A lone tryptophan sits in a helix of our target, a DUF3846 domain-containing protein. The site around it offers a hydrophobic helix near the end of the chain, an exposed strand edge and several acidic side chains.

Here is the target: MRVYGFKKDEQGFMDIENTLQAEQEFVGGLIECTVLTEEIDLVCNDEGWLIGLEPRVMIRELETIIAGDCFICRHDRQGNFKSIKDEDLELINSKVKPISEEALFKAVLLNYFGLL

And here is our starting minibinder, 94 residues long: MTLRERLFRRLRRPVLESYIRNPDRVEAAFRRLRAHRRRYRGNRRESDEERLERLREAARAFAADPGNPENEEAHYRAIIAYGGFAGVLAAARQ

In silico complex, binder last:
């Protein structure tokens, strides 16, 4: 299964087995699925912030930050994961962006202190 | 210590107090995030509704004894469990 992955200092198309075990191993725990579009999910650790995983991705529309290694894939009408396509990248970038330490700092300042 | 950890330490108490002050606004922000969640095999044992109830219980315990570090920790962890980073941002906007 071809996905778009976000790991520490690394992002891009990656291949993983389409099994729950491989998907849980990628994220480092139980998975949580957030719908980005009708057919595209972001898959992450369901406890990433609680166990102290580092930030990886901001979901633009939700103004939320995903902690831990995560990946983006498609799903079929039965809800099973399937590979993304090369043409999905533009939509993916419109929905998410990698988060940096500076971007996290700016987001907190803007929302808490009004300094941006 | 990471920038994230430093920010959370500095904002922890104000976030807890902000939720107590205006829980409806903070919970509305959390529901927006949870509305995008999709069910999948291997779902966690606890539902969104159960996490929200635990957050409300932890908030009541914190409000009743805010000097108790166990109550402070439980309330903060419940905010993160239900709302993640969006919970911190929503509370900070109060």
């Amino acid at each position: 299964m071809r996905v778009y992955g976000f790991k520490k200092d690394e992002q891009g198309f990656m291949d993983i087995e389409n099994t729950l075990q491989a998907e849980q191993e990628f994220v480092g725990g139980l998975i949580e699925c957030t719908v980005l579009t009708e057919e595209i999910d972001l898959v992450c650790n369901d406890e990433g912030w609680l166990i102290g995983l580092e930030p990886r991705v901001m979901i633009r529309e939700l103004e939320t930050i995903i902690a831990g290694d995560c990946f983006i894939c498609r799903h079929d009408r039965q809800g099973n994961f399937k590979s993304i396509k090369d043409e999905d990248l533009e939509l993916i970038n419109s929905k998410v962006k990698p988060i940096s330490e500076e971007a996290l700092f700016k987001a907190v300042l803007l929302n808490y202190f009004g300094l941006l | 210590m990471t920038l994230r950890e430093r920010l959370f330490r500095r904002l922890r108490r104000p976030v807890l107090e902000s939720y107590i002050r205006n829980p409806d606004r903070v919970e509305a922000a959390f529901r927006r995030l949870r509305a995008h969640r999709r069910r999948y095999r291997g779902n966690r044992r606890e539902s969104d509704e159960e996490r929200l109830e635990r957050l409300r219980e932890a908030a009541r315990a914190f409000a009743a004894d805010p000097g108790n570090p166990e109550n402070e920790e439980a309330h903060y962890r419940a905010i993160i469990a239900y709302g993640g980073f969006a919970g911190v941002l929503a509370a900070a906007r109060q």

Every structure and binding outcome we discuss is a computer prediction, with nothing measured at the bench.

At the start, the binder's Arg4, Ile80 and Phe85 gather around that tryptophan, Trp49. The binder's first helix lies along target Phe105, Val108, Tyr112 and Phe113, while a long loop pairs with the backbone of target Cys33 and Val35. A script chooses mutations and applies them to the running best, and they are carried forward only if the variant ranks higher.

## Variant 1

The F8L, I20L, I80V variant's affinity is estimated to be far lower than that of the starting design. Binder Ile80 rested on target Trp49 and Leu50, Phe8 grazed that tryptophan, and Ile20 had no lasting contact. Smaller side chains may cover the ring poorly, but the variant has no reliable pose to check.

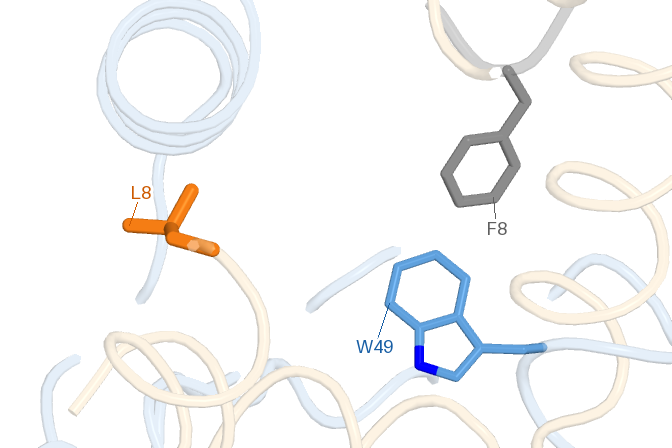
F8L overlaid on the earlier pose, with the old side chain gray, the new one orange and target Trp49 blue. Only one of the repeated predictions is pictured each time, with dashes for its possible hydrogen bonds; the text counts only contacts that most of the models share.

## Variant 2

For predicted binding, R38F, G84Y and A86T make the binder inferior to the running best. Binder Gly84 and Ala86 were marginal contacts, but the loop's Arg38 formed a salt bridge with target Asp41 and a hydrogen bond to the Gly79 backbone. A phenyl ring can supply neither, a plausible cost, although the new pose is uncertain.

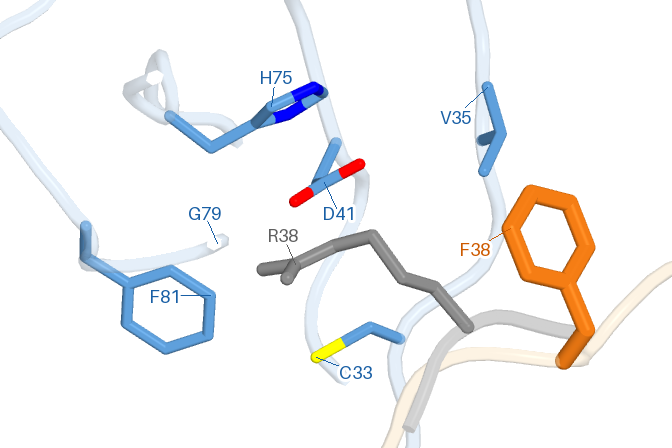
R38F among target Cys33, Val35, Asp41, His75 and Gly79.

## Variant 3

With L3E, P14A and R44P, the binder is predicted to hold the target less tightly. No clear pose emerges. Binder Leu3 lay against target Glu101 and Phe105, where glutamate could be repelled. The binder also gives up Pro14, which met target Tyr112, and Arg44, which paired with target Glu32.

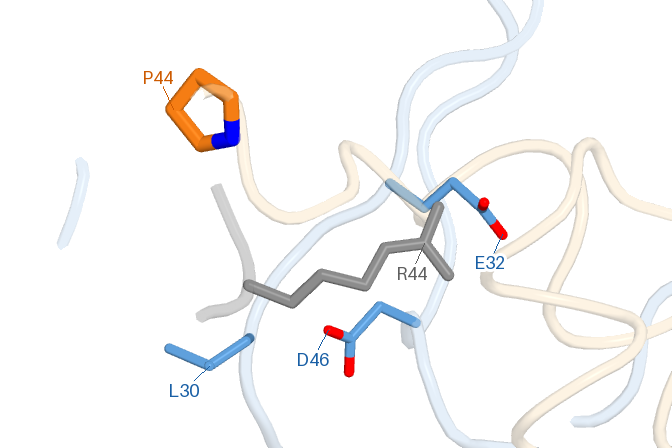
R44P overlaid on the earlier pose, with target Leu30, Glu32 and Asp46.

## Variant 4

The estimated affinity of the L3R, R32K, I80F variant falls far below that of the running best. Binder Arg32 only skimmed the target, so suspicion falls on replacing Leu3 with a charge beside target Phe105, or on crowding target Trp49 and Leu50 with a ring. Without a settled pose, both remain guesses.

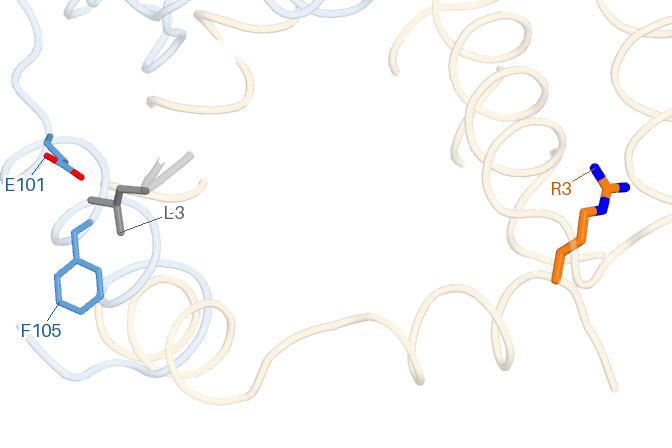
L3R overlaid on the earlier pose, with target Glu101 and Phe105.

## Variant 5

R41M, G42W and A92Y are expected to make an inferior binder. In the binder's loop, Arg41 and Gly42 made little contact, while Ala92 in its last helix sat against target Tyr112. Two large aromatics may not fit where tiny residues stood, though their placement is unresolved.

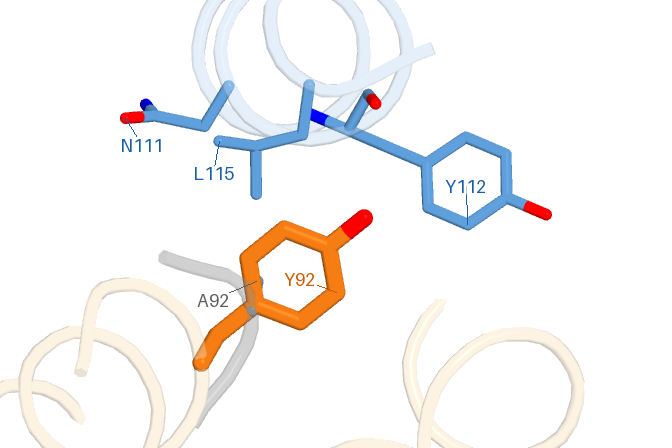
A92Y beside target Asn111, Tyr112 and Leu115.

## Variant 6

With A35R and Y76W, the modelled binder appears to bind more tightly. Neither position, in the loop and fourth helix respectively, touches the target consistently before or after, so direct contacts don't explain this. Elsewhere, binder Asn43 gains a hydrogen bond to the backbone of target Ile31, and binder Leu3 reaches target Glu102. Binder Ala86 takes over from Leu33 against target Thr64. Both mutations are carried forward.

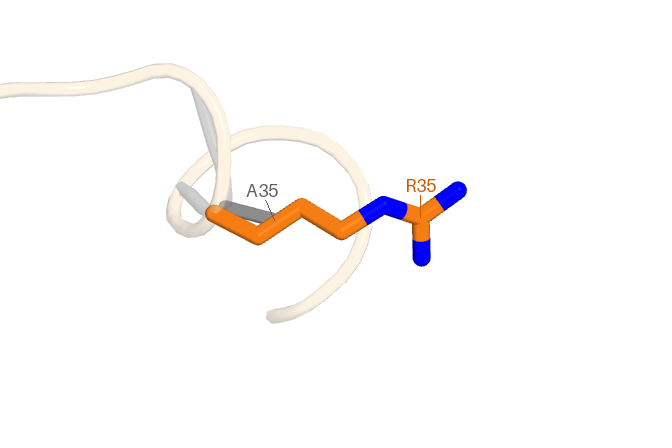
A35R, with no target residue near enough to draw.

## Variant 7

The L7V, I20V, G42K variant's affinity is estimated to be far higher than that of the running best. In the binder's first helix, Leu7 was touching only target Val108, whereas Val7 nestles among Phe105, Val108 and Leu109. Binder Arg4 and Phe8 now meet target Phe105 too, and binder Leu3 trades target Glu101 for Lys106. In exchange, binder Arg4 loses a hydrogen bond to target Gly52, and binder Leu11 leaves target Tyr112.

Perhaps the shorter side chain lets the helices settle together. Binder Val20 and Lys42 make no persistent contact, but we cannot separate their effects from that of Val7. All three stay.

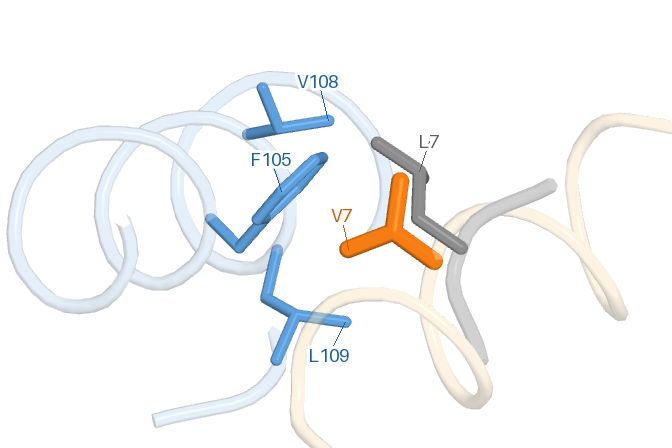
L7V against target Phe105, Val108 and Leu109.

## Variant 8

In terms of predicted binding, H36F, R44E and Y82L make the binder superior to the running best. Like the histidine before it, binder Phe36 pairs with the backbone of target Val35 and touches Leu62, but it also leans against that valine. A nonpolar ring plausibly suits these two greasy neighbours.

Nearby, binder Arg35 now contacts target Leu62 and forms a salt bridge with Glu61, and the backbone of binder Leu33 hydrogen-bonds to target Thr64. Binder Arg44 had become marginal, and neither Glu44 nor Leu82 holds a contact. We keep all three mutations.

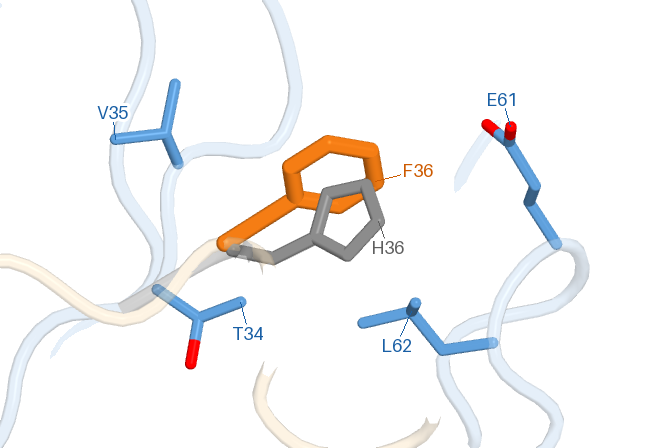
H36F with target Thr34, Val35, Glu61 and Leu62.

## Variant 9

With R6I, L11P and F36Q, computed binding is far weaker, and the pose becomes uncertain. Binder Arg6 lay on target Leu109, and binder Leu11 on target Tyr112 and Phe113. Proline probably disturbs that first helix, while glutamine offers target Val35 and Leu62 a polar group in place of a ring.

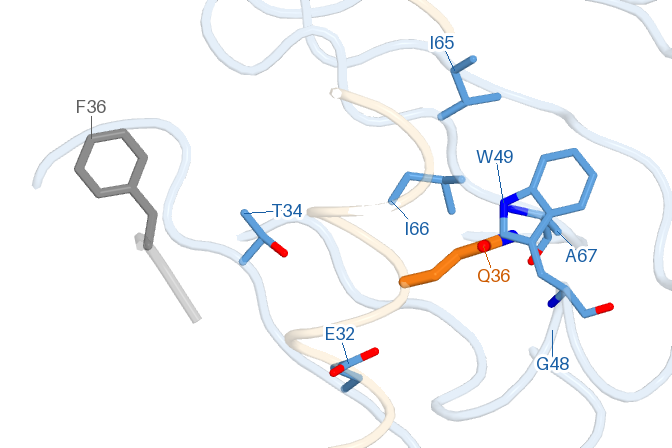
F36Q overlaid on the earlier pose, with target Glu32, Thr34, Trp49 and Ile65.

## Variant 10

For the R6K, R77Q, L89E variant, estimated affinity is far lower than for the running best. Binder Arg6 and Arg77 rested on target Leu109 and Leu50 respectively, a reminder that arginine can also pack. Binder Leu89 brushed target Val108 and Tyr112, where a carboxylate may be unwelcome. No trustworthy pose tells us which change matters.

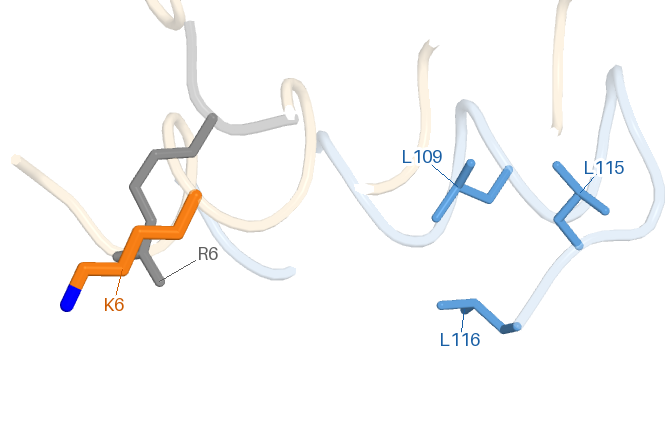
R6K near target Leu109, Leu115 and Leu116.

## Variant 11

R4L and A86R are predicted to leave the binder far inferior, with no definite pose. Binder Arg4 touched target Trp49, Gly52 and Phe105, hydrogen-bonded to the Leu53 backbone and paired with Glu101. Leucine cannot do that polar work. Arginine may also be too bulky to replace binder Ala86 beside the target strand around Thr64.

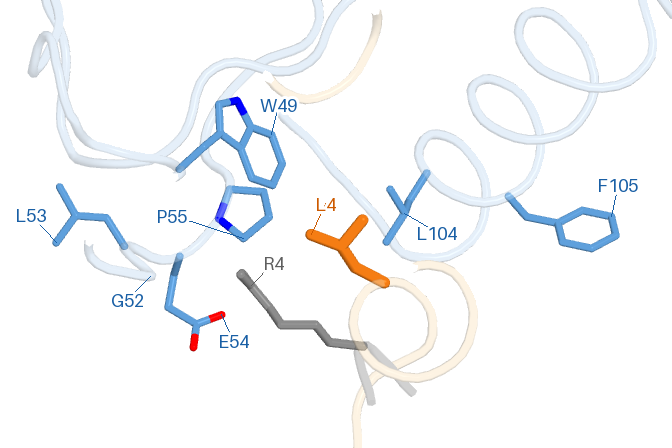
R4L among target Trp49, Gly52, Leu53 and Phe105.

## Variant 12

With V7L and V20P, the binder is expected to bind far less tightly. Restoring leucine may undo the fit of binder Val7 among target Phe105, Val108 and Leu109. Binder Val20 had no regular partner on the target, but proline there could kink the first helix. We have no dependable pose to separate these ideas.

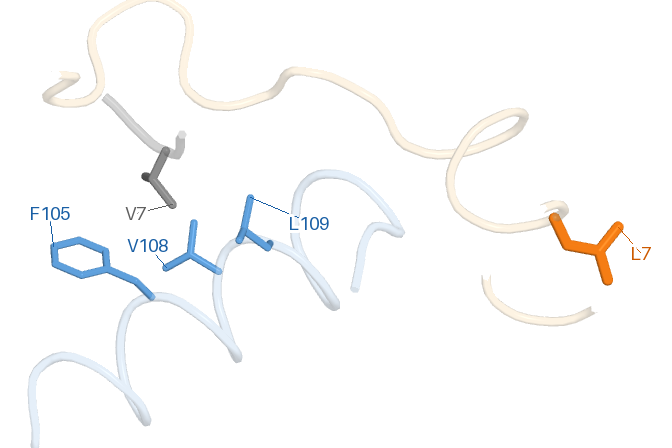
V7L overlaid on the earlier pose, with target Phe105, Val108 and Leu109.

## Variant 13

The V7I, L33F, N43W variant's affinity is estimated at far below that of the running best. All three side chains grow, and their new contacts are unknown. Isoleucine may overfill the space held by binder Val7. Binder Leu33 bonded to target Thr64 through its backbone, while binder Asn43 used a small amide to reach target Gln24, an arrangement tryptophan is unlikely to copy.

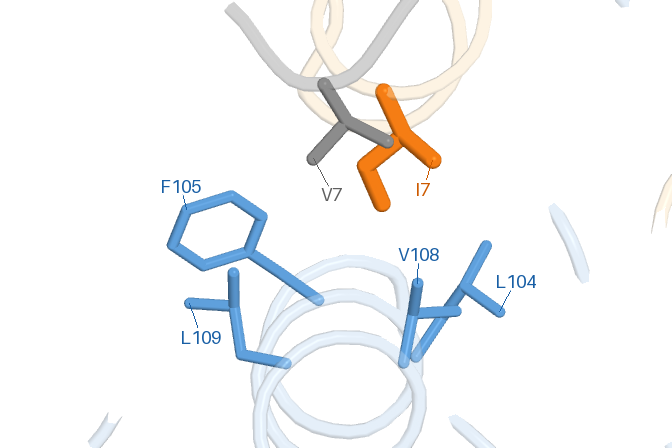
V7I beside target Leu104, Phe105, Val108 and Leu109.

## Variant 14

In modelled binding, L3H and Y40M make the design far inferior. Binder Leu3 lay along target Glu102 and Lys106, and the loop's Tyr40 covered target Ile31, Cys33 and Phe81. Flexible methionine may be a poor substitute for that flat ring, though the variant cannot be placed with confidence.

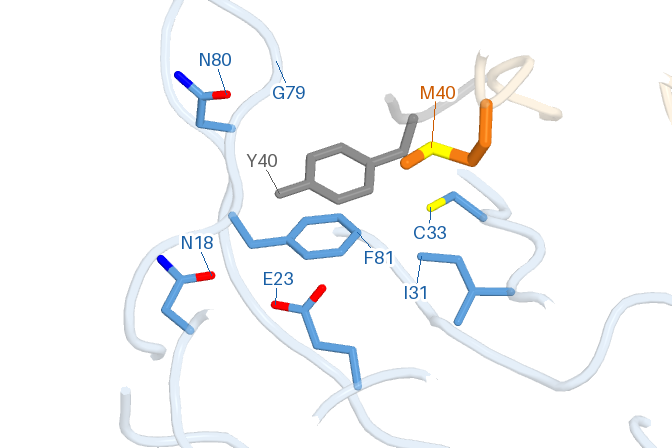
Y40M with target Glu23, Ile31, Cys33 and Phe81.

## Variant 15

With R10L, R37K and R77Y, the predicted grip is far looser and the pose unclear. Binder Arg10 met target Phe113 and Leu115, and binder Arg77 met target Leu50. In the loop, Arg37 both paired with target Glu32 and hydrogen-bonded to Thr34. Lysine keeps the charge but may not span both partners.

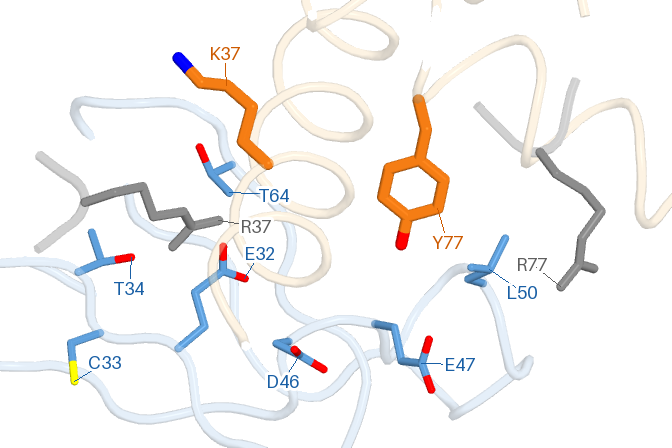
R37K and R77Y overlaid on the earlier pose, with target Glu32, Thr34 and Leu50.

## Variant 16

The N43D, R45P, A86R variant has a far lower estimated affinity than the running best. Binder Arg45 formed salt bridges with target Asp46 and Glu47. Removing it while adding aspartate makes the loop less positive, which probably suits this acidic surface poorly. A86R could contribute too, and no firm pose decides the matter.

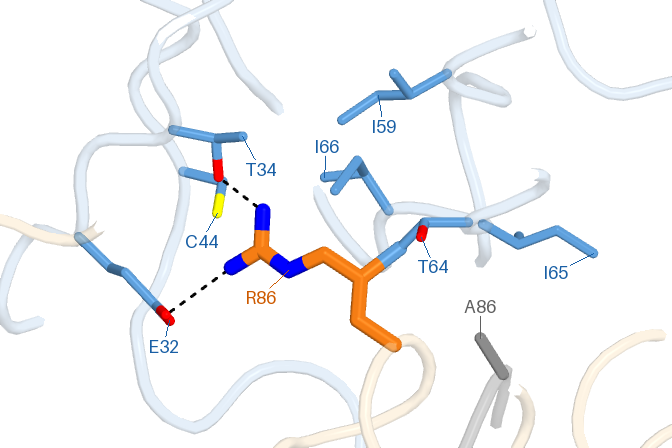
A86R near target Glu32, Thr64, Ile65 and Ile66.

## Variant 17

R35H, Y40L and F85W yield a far inferior binder in the prediction. Binder Phe85, in the last helix, fitted among target Trp49, Leu104, Phe105 and Val108, where tryptophan may be too large. The pose is doubtful, but the binder also loses its Tyr40 ring and the arginine that paired with target Glu61.

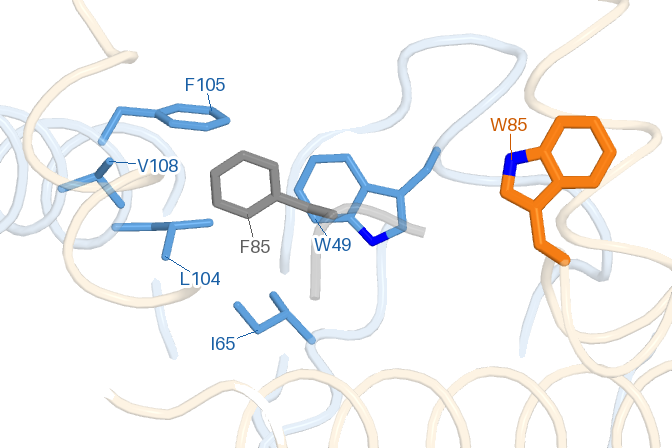
F85W overlaid on the earlier pose, with target Trp49, Leu104, Phe105 and Val108.

## Variant 18

With R10E, N43D and R45P, the binder is computed to bind far less tightly, again without a convincing pose. The two loop mutations recur here without A86R, which strengthens our suspicion of them. Still, replacing binder Arg10 with glutamate beside target Phe113 and Leu115 could carry its own cost.

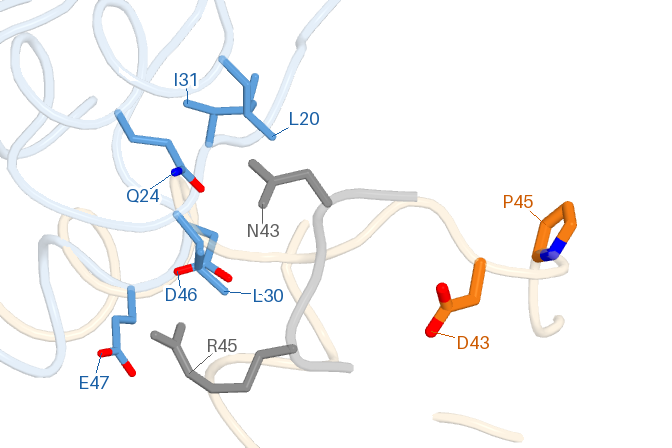
N43D and R45P overlaid on the earlier pose, with target Gln24, Ile31, Asp46 and Glu47.

## Variant 19

The R4K, F85D, A86L variant's affinity is estimated to be far lower than that of the running best. Its contacts are unresolved, but aspartate would bring a charge into the hydrophobic pocket that binder Phe85 filled. Lysine may not reproduce the network of binder Arg4, and leucine may crowd the target strand beside binder Ala86.

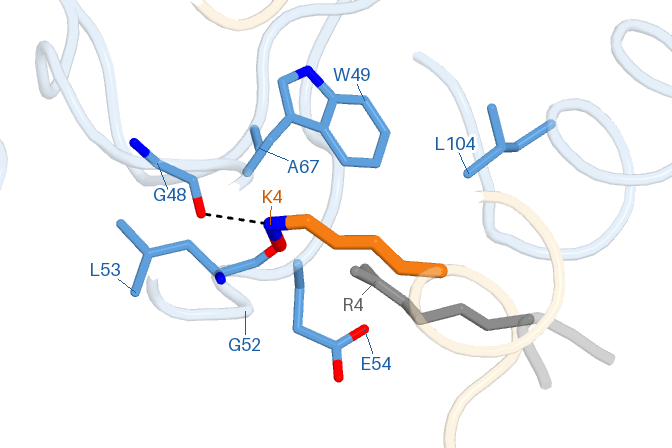
R4K among target Trp49, Gly52, Leu53 and Glu54.

## What this target wants

The overall best is variant 8, which carries L7V, I20V, A35R, H36F, G42K, R44E, Y76W and Y82L. Its predicted binding is far better than the starting design's, and its interface is modelled with confidence.

Here is its sequence: MTLRERVFRRLRRPVLESYVRNPDRVEAAFRRLRRFRRRYRKNERESDEERLERLREAARAFAADPGNPENEEAHWRAIIALGGFAGVLAAARQ

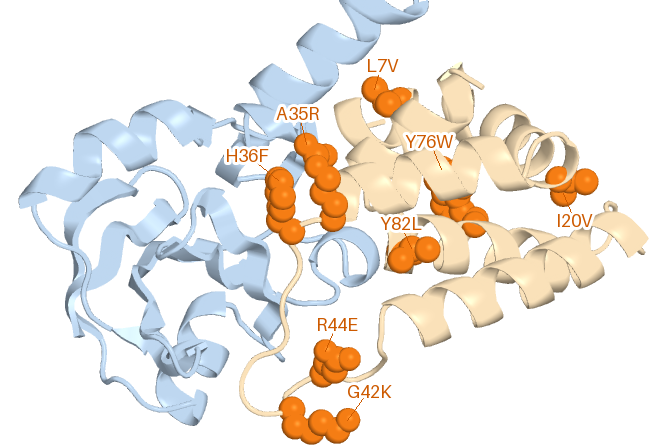
The whole final complex, with the target pale blue, the binder pale orange and the mutated side chains as orange spheres.

Because mutations always came in groups, our lessons about single positions are inferences. Along the target's hydrophobic helix, the predictions favor a compact valine at binder position 7, supported by Leu3, Phe8 and Leu11. Around target Trp49, they favor binder Phe85 and Ile80 for nonpolar cover, and Arg4 for packing combined with polar bonds.

At the strand edge, they favor a loop whose backbone pairs with target Cys33 and Val35, with aromatic rings at binder positions 36 and 40 and a small neutral amide at 43. Arginines answer the surrounding acids: binder positions 35, 37, 38 and 45 meet target Glu61, Glu32, Asp41 and the Asp46–Glu47 pair, respectively.

The predictions argue against removing those arginines, placing charges in the hydrophobic pocket, adding prolines to the first helix, or enlarging binder positions 7, 85 and 86. They favor a close nonpolar fit, bordered by positive charges that each have a partner on the target.